# Binder variants for a phosphopantetheine attachment site family protein

The target is a phosphopantetheine attachment site family protein from the Terrabacteria group, or possibly one domain of it.

Target sequence: MANTGVTDVPASIRGYLRANMTAFADVEFSDEDNIFEQGFVSSMFAMQLLHYIESTFDVEVPDDGITLKNFSSVSRMADLVARLRTATGD

Starting minibinder sequence: MSKEEAIKEIMKLADEALKMVEGSGKKKDSKIFKDLYNEIKKALKELNEEQLKKILDQKKKQLEELKKEYDDPVEIGLSLLMKIMRSYLKAMQ

In silico complex, binder last:
């Protein structure tokens, strides 16, 4: 579910992860948990996640933003989106 | 350089990244890396020589930048593999 001008970015990302991590739909995780260290995320899902973020929040992640750190948790992805929105507010 | 040579050179960068993660001793990270490494190998075959050379030149530079910014070999290695896949996806646009 996409929200143009979404103000609750962590909630949107959290919901996407739950919807697309079928093996872990009932698994409790926090916004700070590293989703790649949990072993629950495939390499192809990481690229789907990038696409989801760009399309849902209407941002383009630059090459220097394509890092494990920025995509490793709900909170870090939300921080990335916030930084990109501030930079593109031009 | 030929298409096959360019793929070989990009896969050397990916192999360096994989070895960094394997050297960390983090077994869970190694599986994700191996999956991504194999997907990159398949994806590069779809690109032409010019696209591959551009990716190679960019990723050599980006690997050196990652090494300057990060101390964690897992961070360096995974970030490089993600960047290679991003470049492939952009080339297919």

Every structure and every effect on binding described here is a computed prediction, not a measurement.

## Variant 1: Lys90Tyr

What happens when Lys90, on the binder's fourth helix, becomes tyrosine?

Prediction: The variant is expected to be a weaker binder than the starting design, which remains the current lead. Lys90 forms a salt bridge with target Glu60, and an uncharged tyrosine cannot replace it. That loss is a likely cause, though the new complex is too uncertain to interpret.

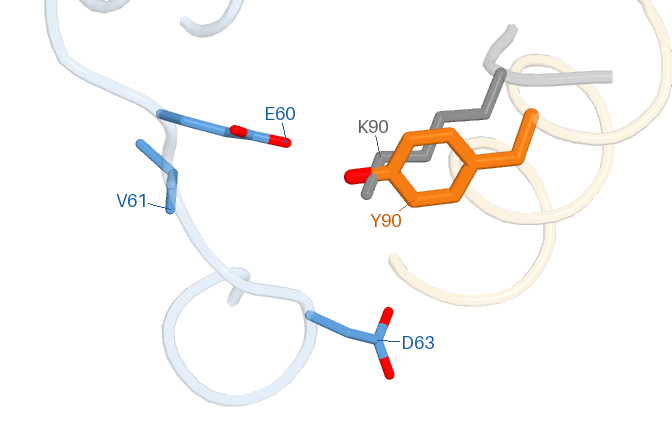
Lys90Tyr is shown with the old side chain in gray, the new one in orange and target Glu60, Val61 and Asp63 in blue. Each close-up shows one of several predicted models, with close polar atoms joined by dashes; the text counts only contacts that most of the models share.

## Variant 2: Arg86Glu

One turn earlier on that helix, what does reversing the charge with Arg86Glu do?

Prediction: It is predicted to be harmful and is not kept. Arg86 lies against target Leu50 and Ile66, forms a salt bridge with Glu54 and hydrogen-bonds to the Val61 backbone. The variant has no reliable placement, but glutamate would presumably repel target Glu54.

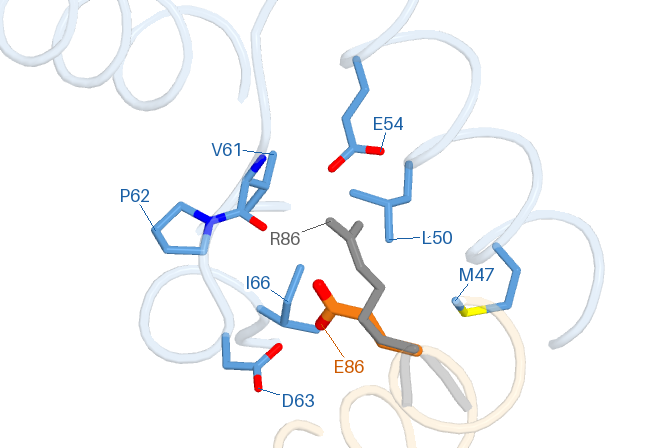
Arg86Glu is overlaid on the earlier design's pose, beside target Leu50, Glu54, Val61 and Ile66.

## Variant 3: Arg86Val

How does a small hydrophobic residue, valine, fare in place of binder Arg86?

Prediction: This variant comes out behind, so arginine stays. How it would sit on the target is unclear. Valine is chemically compatible with target Leu50 and Ile66, but it is short, and its side chain offers neither a charge for Glu54 nor a hydrogen bond for Val61.

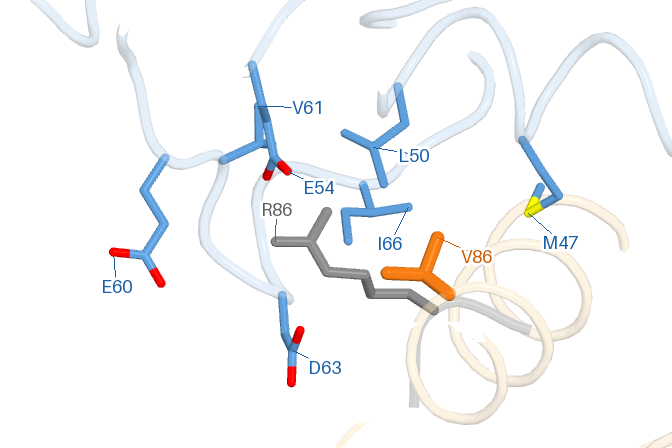
Arg86Val appears with target Leu50, Glu54, Val61 and Ile66.

## Variant 4: Glu75Leu/Arg86Asp

What follows from pairing Glu75Leu with Arg86Asp on the binder's fourth helix?

Prediction: Weaker binding is expected, and both mutations are dropped. Leucine cannot make the hydrogen bonds that Glu75 forms with the backbone of target Leu68 and Lys69, while aspartate puts an acid where arginine pairs with target Glu54. Either could contribute, and the modelled arrangement is too doubtful to separate them.

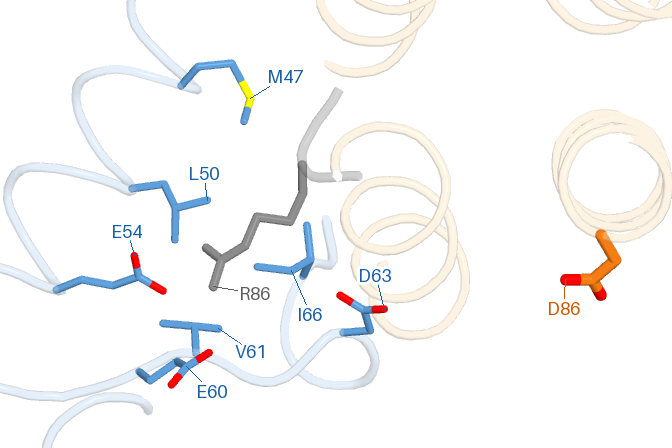
Arg86Asp is superimposed on the earlier design's pose, near target Leu50, Glu54, Val61 and Ile66.

## Variant 5: Arg86Asn

What if binder Arg86 becomes asparagine, which is polar but neutral?

Prediction: The mutation is predicted to be harmful, leaving the current lead unchanged. No dependable binding geometry emerges. Asparagine can donate hydrogen bonds, but like the other replacements it lacks arginine's reach and positive charge, which suggests that this site favors that combination.

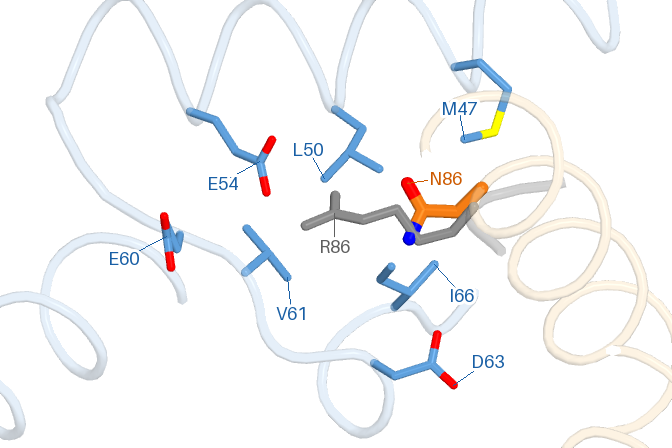
Arg86Asn is drawn among target Leu50, Glu54, Val61 and Ile66.

## Variant 6: Leu78Gly/Lys83Arg

How does the binder respond when Leu78 becomes glycine and Lys83 becomes arginine, both on the fourth helix?

Prediction: The pair comes out far ahead and becomes the current lead. Arg83 keeps lysine's hydrogen bond to the target Asp63 backbone and its contact with Ile66, and adds a hydrogen bond to the Ile66 backbone. Gly78 gives up leucine's contact with target Leu68, which binder Phe33 and Met82 now reach.

Arginine's broad guanidinium group may bridge backbone carbonyls better, and glycine may make room for target Leu68. This variant alone cannot divide the credit.

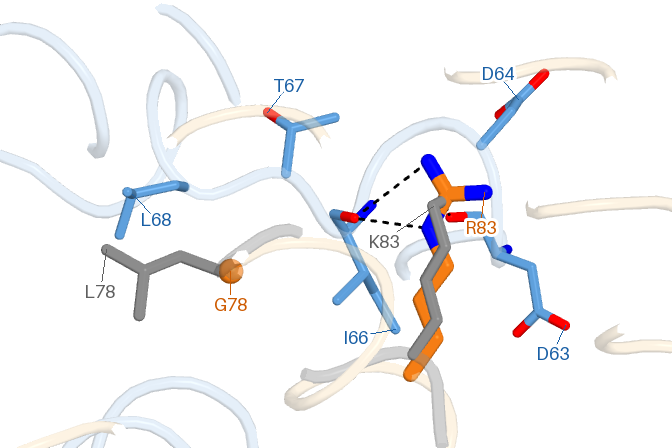
Leu78Gly/Lys83Arg is shown against target Asp63, Ile66 and Leu68.

## Variant 7: Glu75Leu

What does Glu75Leu do on its own in the current lead?

Prediction: A much weaker binder is expected, so Glu75 is retained. Leucine still touches target Lys69, but loses the contact with Leu68 and the hydrogen bonds to the backbone of both. Binder Ile32 also parts from target Phe36. The carboxylate probably anchors this end of the helix by accepting bonds from backbone NH groups.

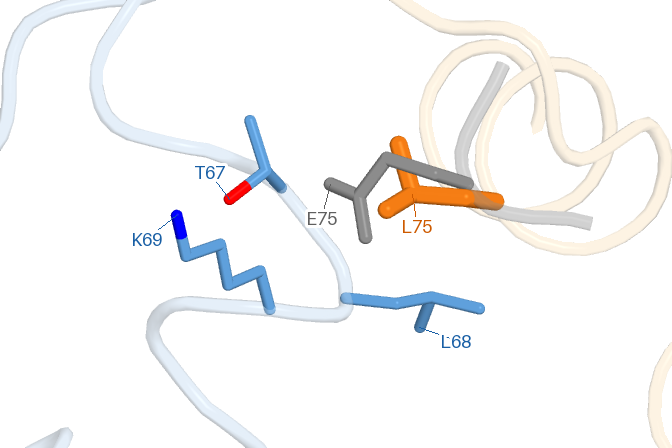
Glu75Leu sits beside target Thr67, Leu68 and Lys69.

## Variant 8: Tyr70His

Does it matter if Tyr70, in a binder loop, becomes histidine?

Prediction: The variant comes out about level with the current lead and is not adopted. Either ring only grazes target Thr67, so there seems to be little interaction to gain or lose.

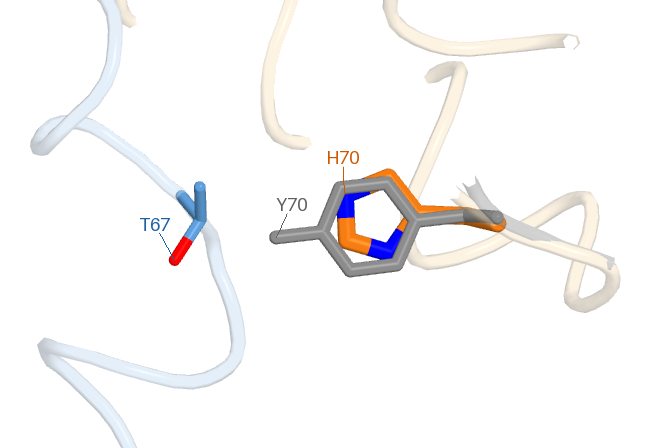
Tyr70His is shown near target Thr67.

## Variant 9: Met1Pro

What is the effect of Met1Pro at the binder's N terminus?

Prediction: It is predicted to be harmless but brings no gain, and Met1 stays. Neither residue makes lasting contact with the target, which fits the unchanged outcome.

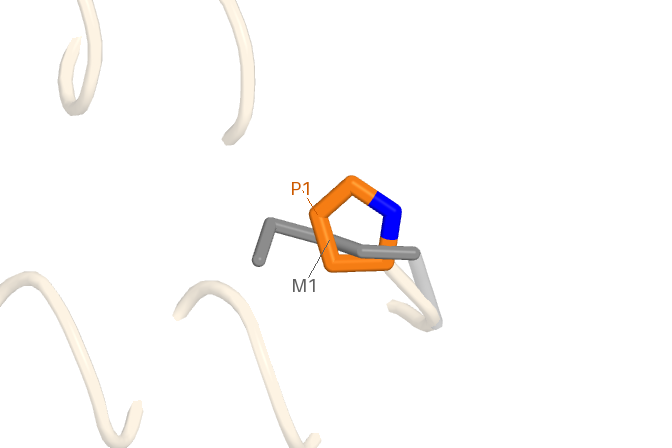
Met1Pro is shown with no target residue close enough to draw.

## Variant 10: Met82Phe

What happens when Met82, in the middle of the binder's fourth helix, becomes phenylalanine?

Prediction: This variant is expected to be a stronger binder and takes over as the current lead. Methionine contacts target Met47, Ile66, Leu68 and Phe71, whereas phenylalanine nestles against Phe36, Ala46, Met47 and Leu68. Elsewhere, binder Ile32 meets target Ser42, and binder Glu39 leaves target Met44. A broad, rigid ring may fill this hydrophobic patch better than a flexible chain.

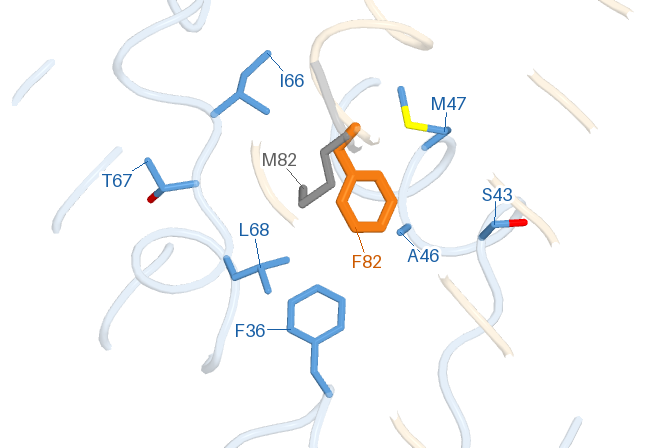
Met82Phe is drawn with target Phe36, Ala46, Met47, Ile66 and Leu68.

## Variant 11: Gly78Ala

What does adding a methyl group to the binder through Gly78Ala do?

Prediction: The variant falls behind the current lead, which keeps glycine. Ala78 rests against target Leu68, which glycine only brushes. However, binder Phe33 loses its contact with target Leu68, and binder Phe82 loses both Met47 and Leu68. Although alanine usually suits a helix better, even a small side chain here may hold the target away from these rings.

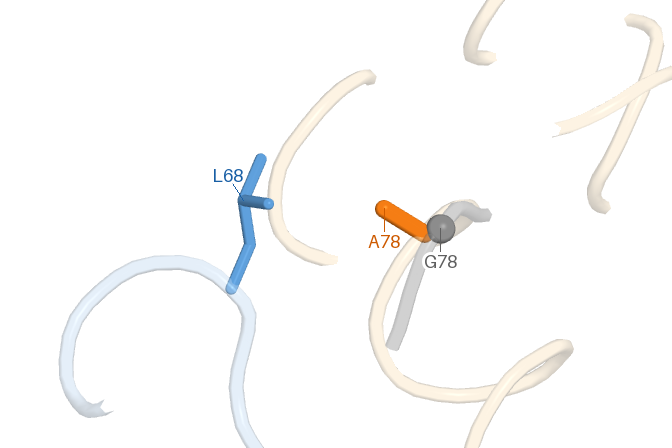
Gly78Ala appears next to target Leu68.

## Variant 12: Arg83Leu/Arg86Asn

How does the binder fare with leucine for Arg83 and asparagine for Arg86?

Prediction: It comes out far behind, and neither mutation is carried forward. The arginines hydrogen-bond to the backbone of target Val61, Asp63 and Ile66, and in the current lead Arg86 forms salt bridges with Glu54 and Asp63. Removing them plausibly undoes that network, though the variant cannot be placed with confidence. Arg86Asn is already unfavorable in the starting design, while the share due to Arg83Leu is unknown.

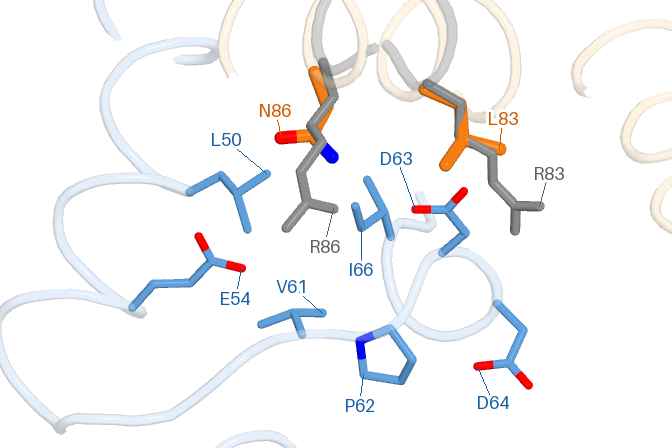
Arg83Leu/Arg86Asn is shown with target Glu54, Val61, Asp63 and Ile66.

## Variant 13: Asp29Ile

On the binder's second helix, what comes of changing Asp29 to isoleucine?

Prediction: The mutation is predicted to be helpful and joins the current lead. Aspartate only skims target Phe36 and Glu37, whereas isoleucine settles against Phe36. The benefit probably comes from adding hydrophobic contact while removing a negative charge near Glu37.

Binder Lys28 also reaches target Gly39. The variant gains despite binder Ile32, Phe82 and Arg83 losing touch with target Ser42, Leu68 and Asp64, respectively.

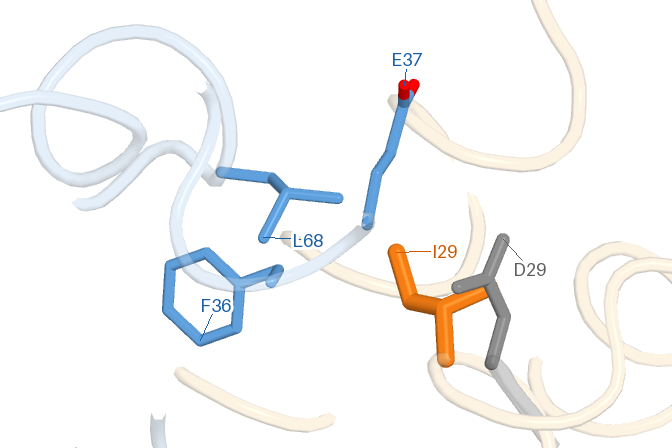
Asp29Ile is drawn alongside target Phe36, Glu37 and Leu68.

## Variant 14: Glu75Met

How does methionine, unbranched and similar in length, compare with binder Glu75?

Prediction: Binding is expected to be much weaker, so glutamate remains. Met75 lies along target Thr67, Leu68 and Lys69, but the backbone hydrogen bonds disappear. Together with Glu75Leu, this suggests that nonpolar contact cannot make up for those bonds.

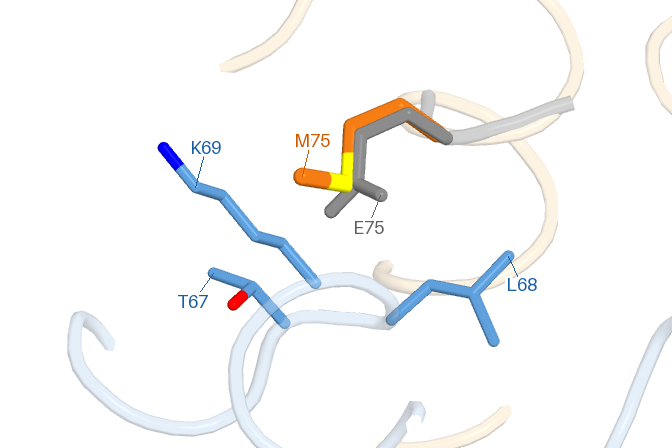
Glu75Met is shown facing target Thr67, Leu68 and Lys69.

## Variant 15: Arg83Asn/Leu89Met

What is the combined effect of Arg83Asn and Leu89Met on the binder's fourth helix?

Prediction: The pair roughly ties with the current lead and is set aside. Asn83 keeps the contact and backbone hydrogen bond with target Ile66 but loses the bond to Asp63. Binder Gln62 meanwhile shifts its hydrogen bond with target Asp63 onto that residue's backbone, perhaps compensating. Met89 touches target Met47, as leucine does. Both mutations may be tolerated, although opposing effects could also cancel.

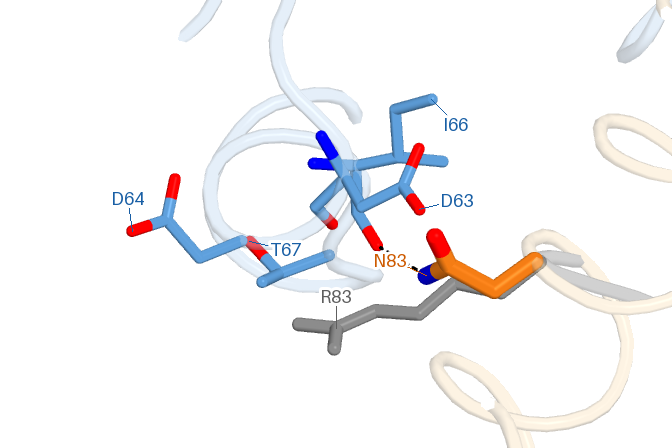
Arg83Asn appears with target Asp63, Asp64, Ile66 and Thr67.

## Variant 16: Ile32Val

What happens when Ile32, on the binder's second helix, is shortened to valine?

Prediction: Expected binding is essentially unchanged, and Ile32 is kept. Valine still meets target Phe36 and Ser43 but no longer reaches Val41, so that contact appears dispensable.

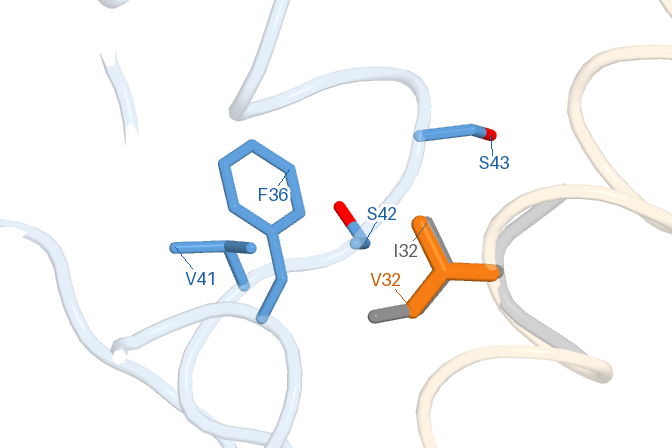
Ile32Val is shown beside target Phe36, Val41, Ser42 and Ser43.

## Leu78Gly/Lys83Arg/Met82Phe/Asp29Ile

The best design overall carries these four mutations and comes out far ahead of the starting design in the prediction, with a confidently modelled interface.

Final sequence: MSKEEAIKEIMKLADEALKMVEGSGKKKISKIFKDLYNEIKKALKELNEEQLKKILDQKKKQLEELKKEYDDPVEIGGSLLFRIMRSYLKAMQ

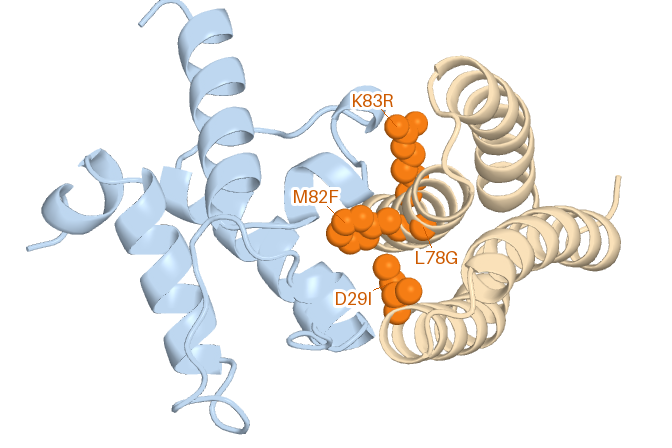
The whole final complex shows the target in pale blue and the binder in pale orange, with side chains that differ from the start as orange spheres.

## What this target wants from a binder

The predictions favor a hydrophobic center held by polar anchors, mostly on the binder's fourth helix. At one end, Glu75 hydrogen-bonds to the backbone of target Leu68 and Lys69. At the other, long positive side chains, Arg86 and Lys90, pair with target Glu54 and Glu60. Between them, binder Ser79 and Arg83 bond to the target backbone. Position 83 seems to suit a hydrogen-bond donor, with asparagine tolerated alongside Leu89Met.

In the center, phenylalanine is favored over methionine at binder position 82, joining Met85 and Leu89 around target Met47. Glycine is favored at 78, apparently letting binder Phe33 reach target Leu68. On the second helix, hydrophobic residues at 29 and 32 cover target Phe36, and isoleucine or valine serves at 32.

The predictions argue against hydrophobic replacements for binder Glu75, shorter neutral or acidic residues at 86, tyrosine at 90, added bulk at 78, and aspartate at 29 beside target Glu37.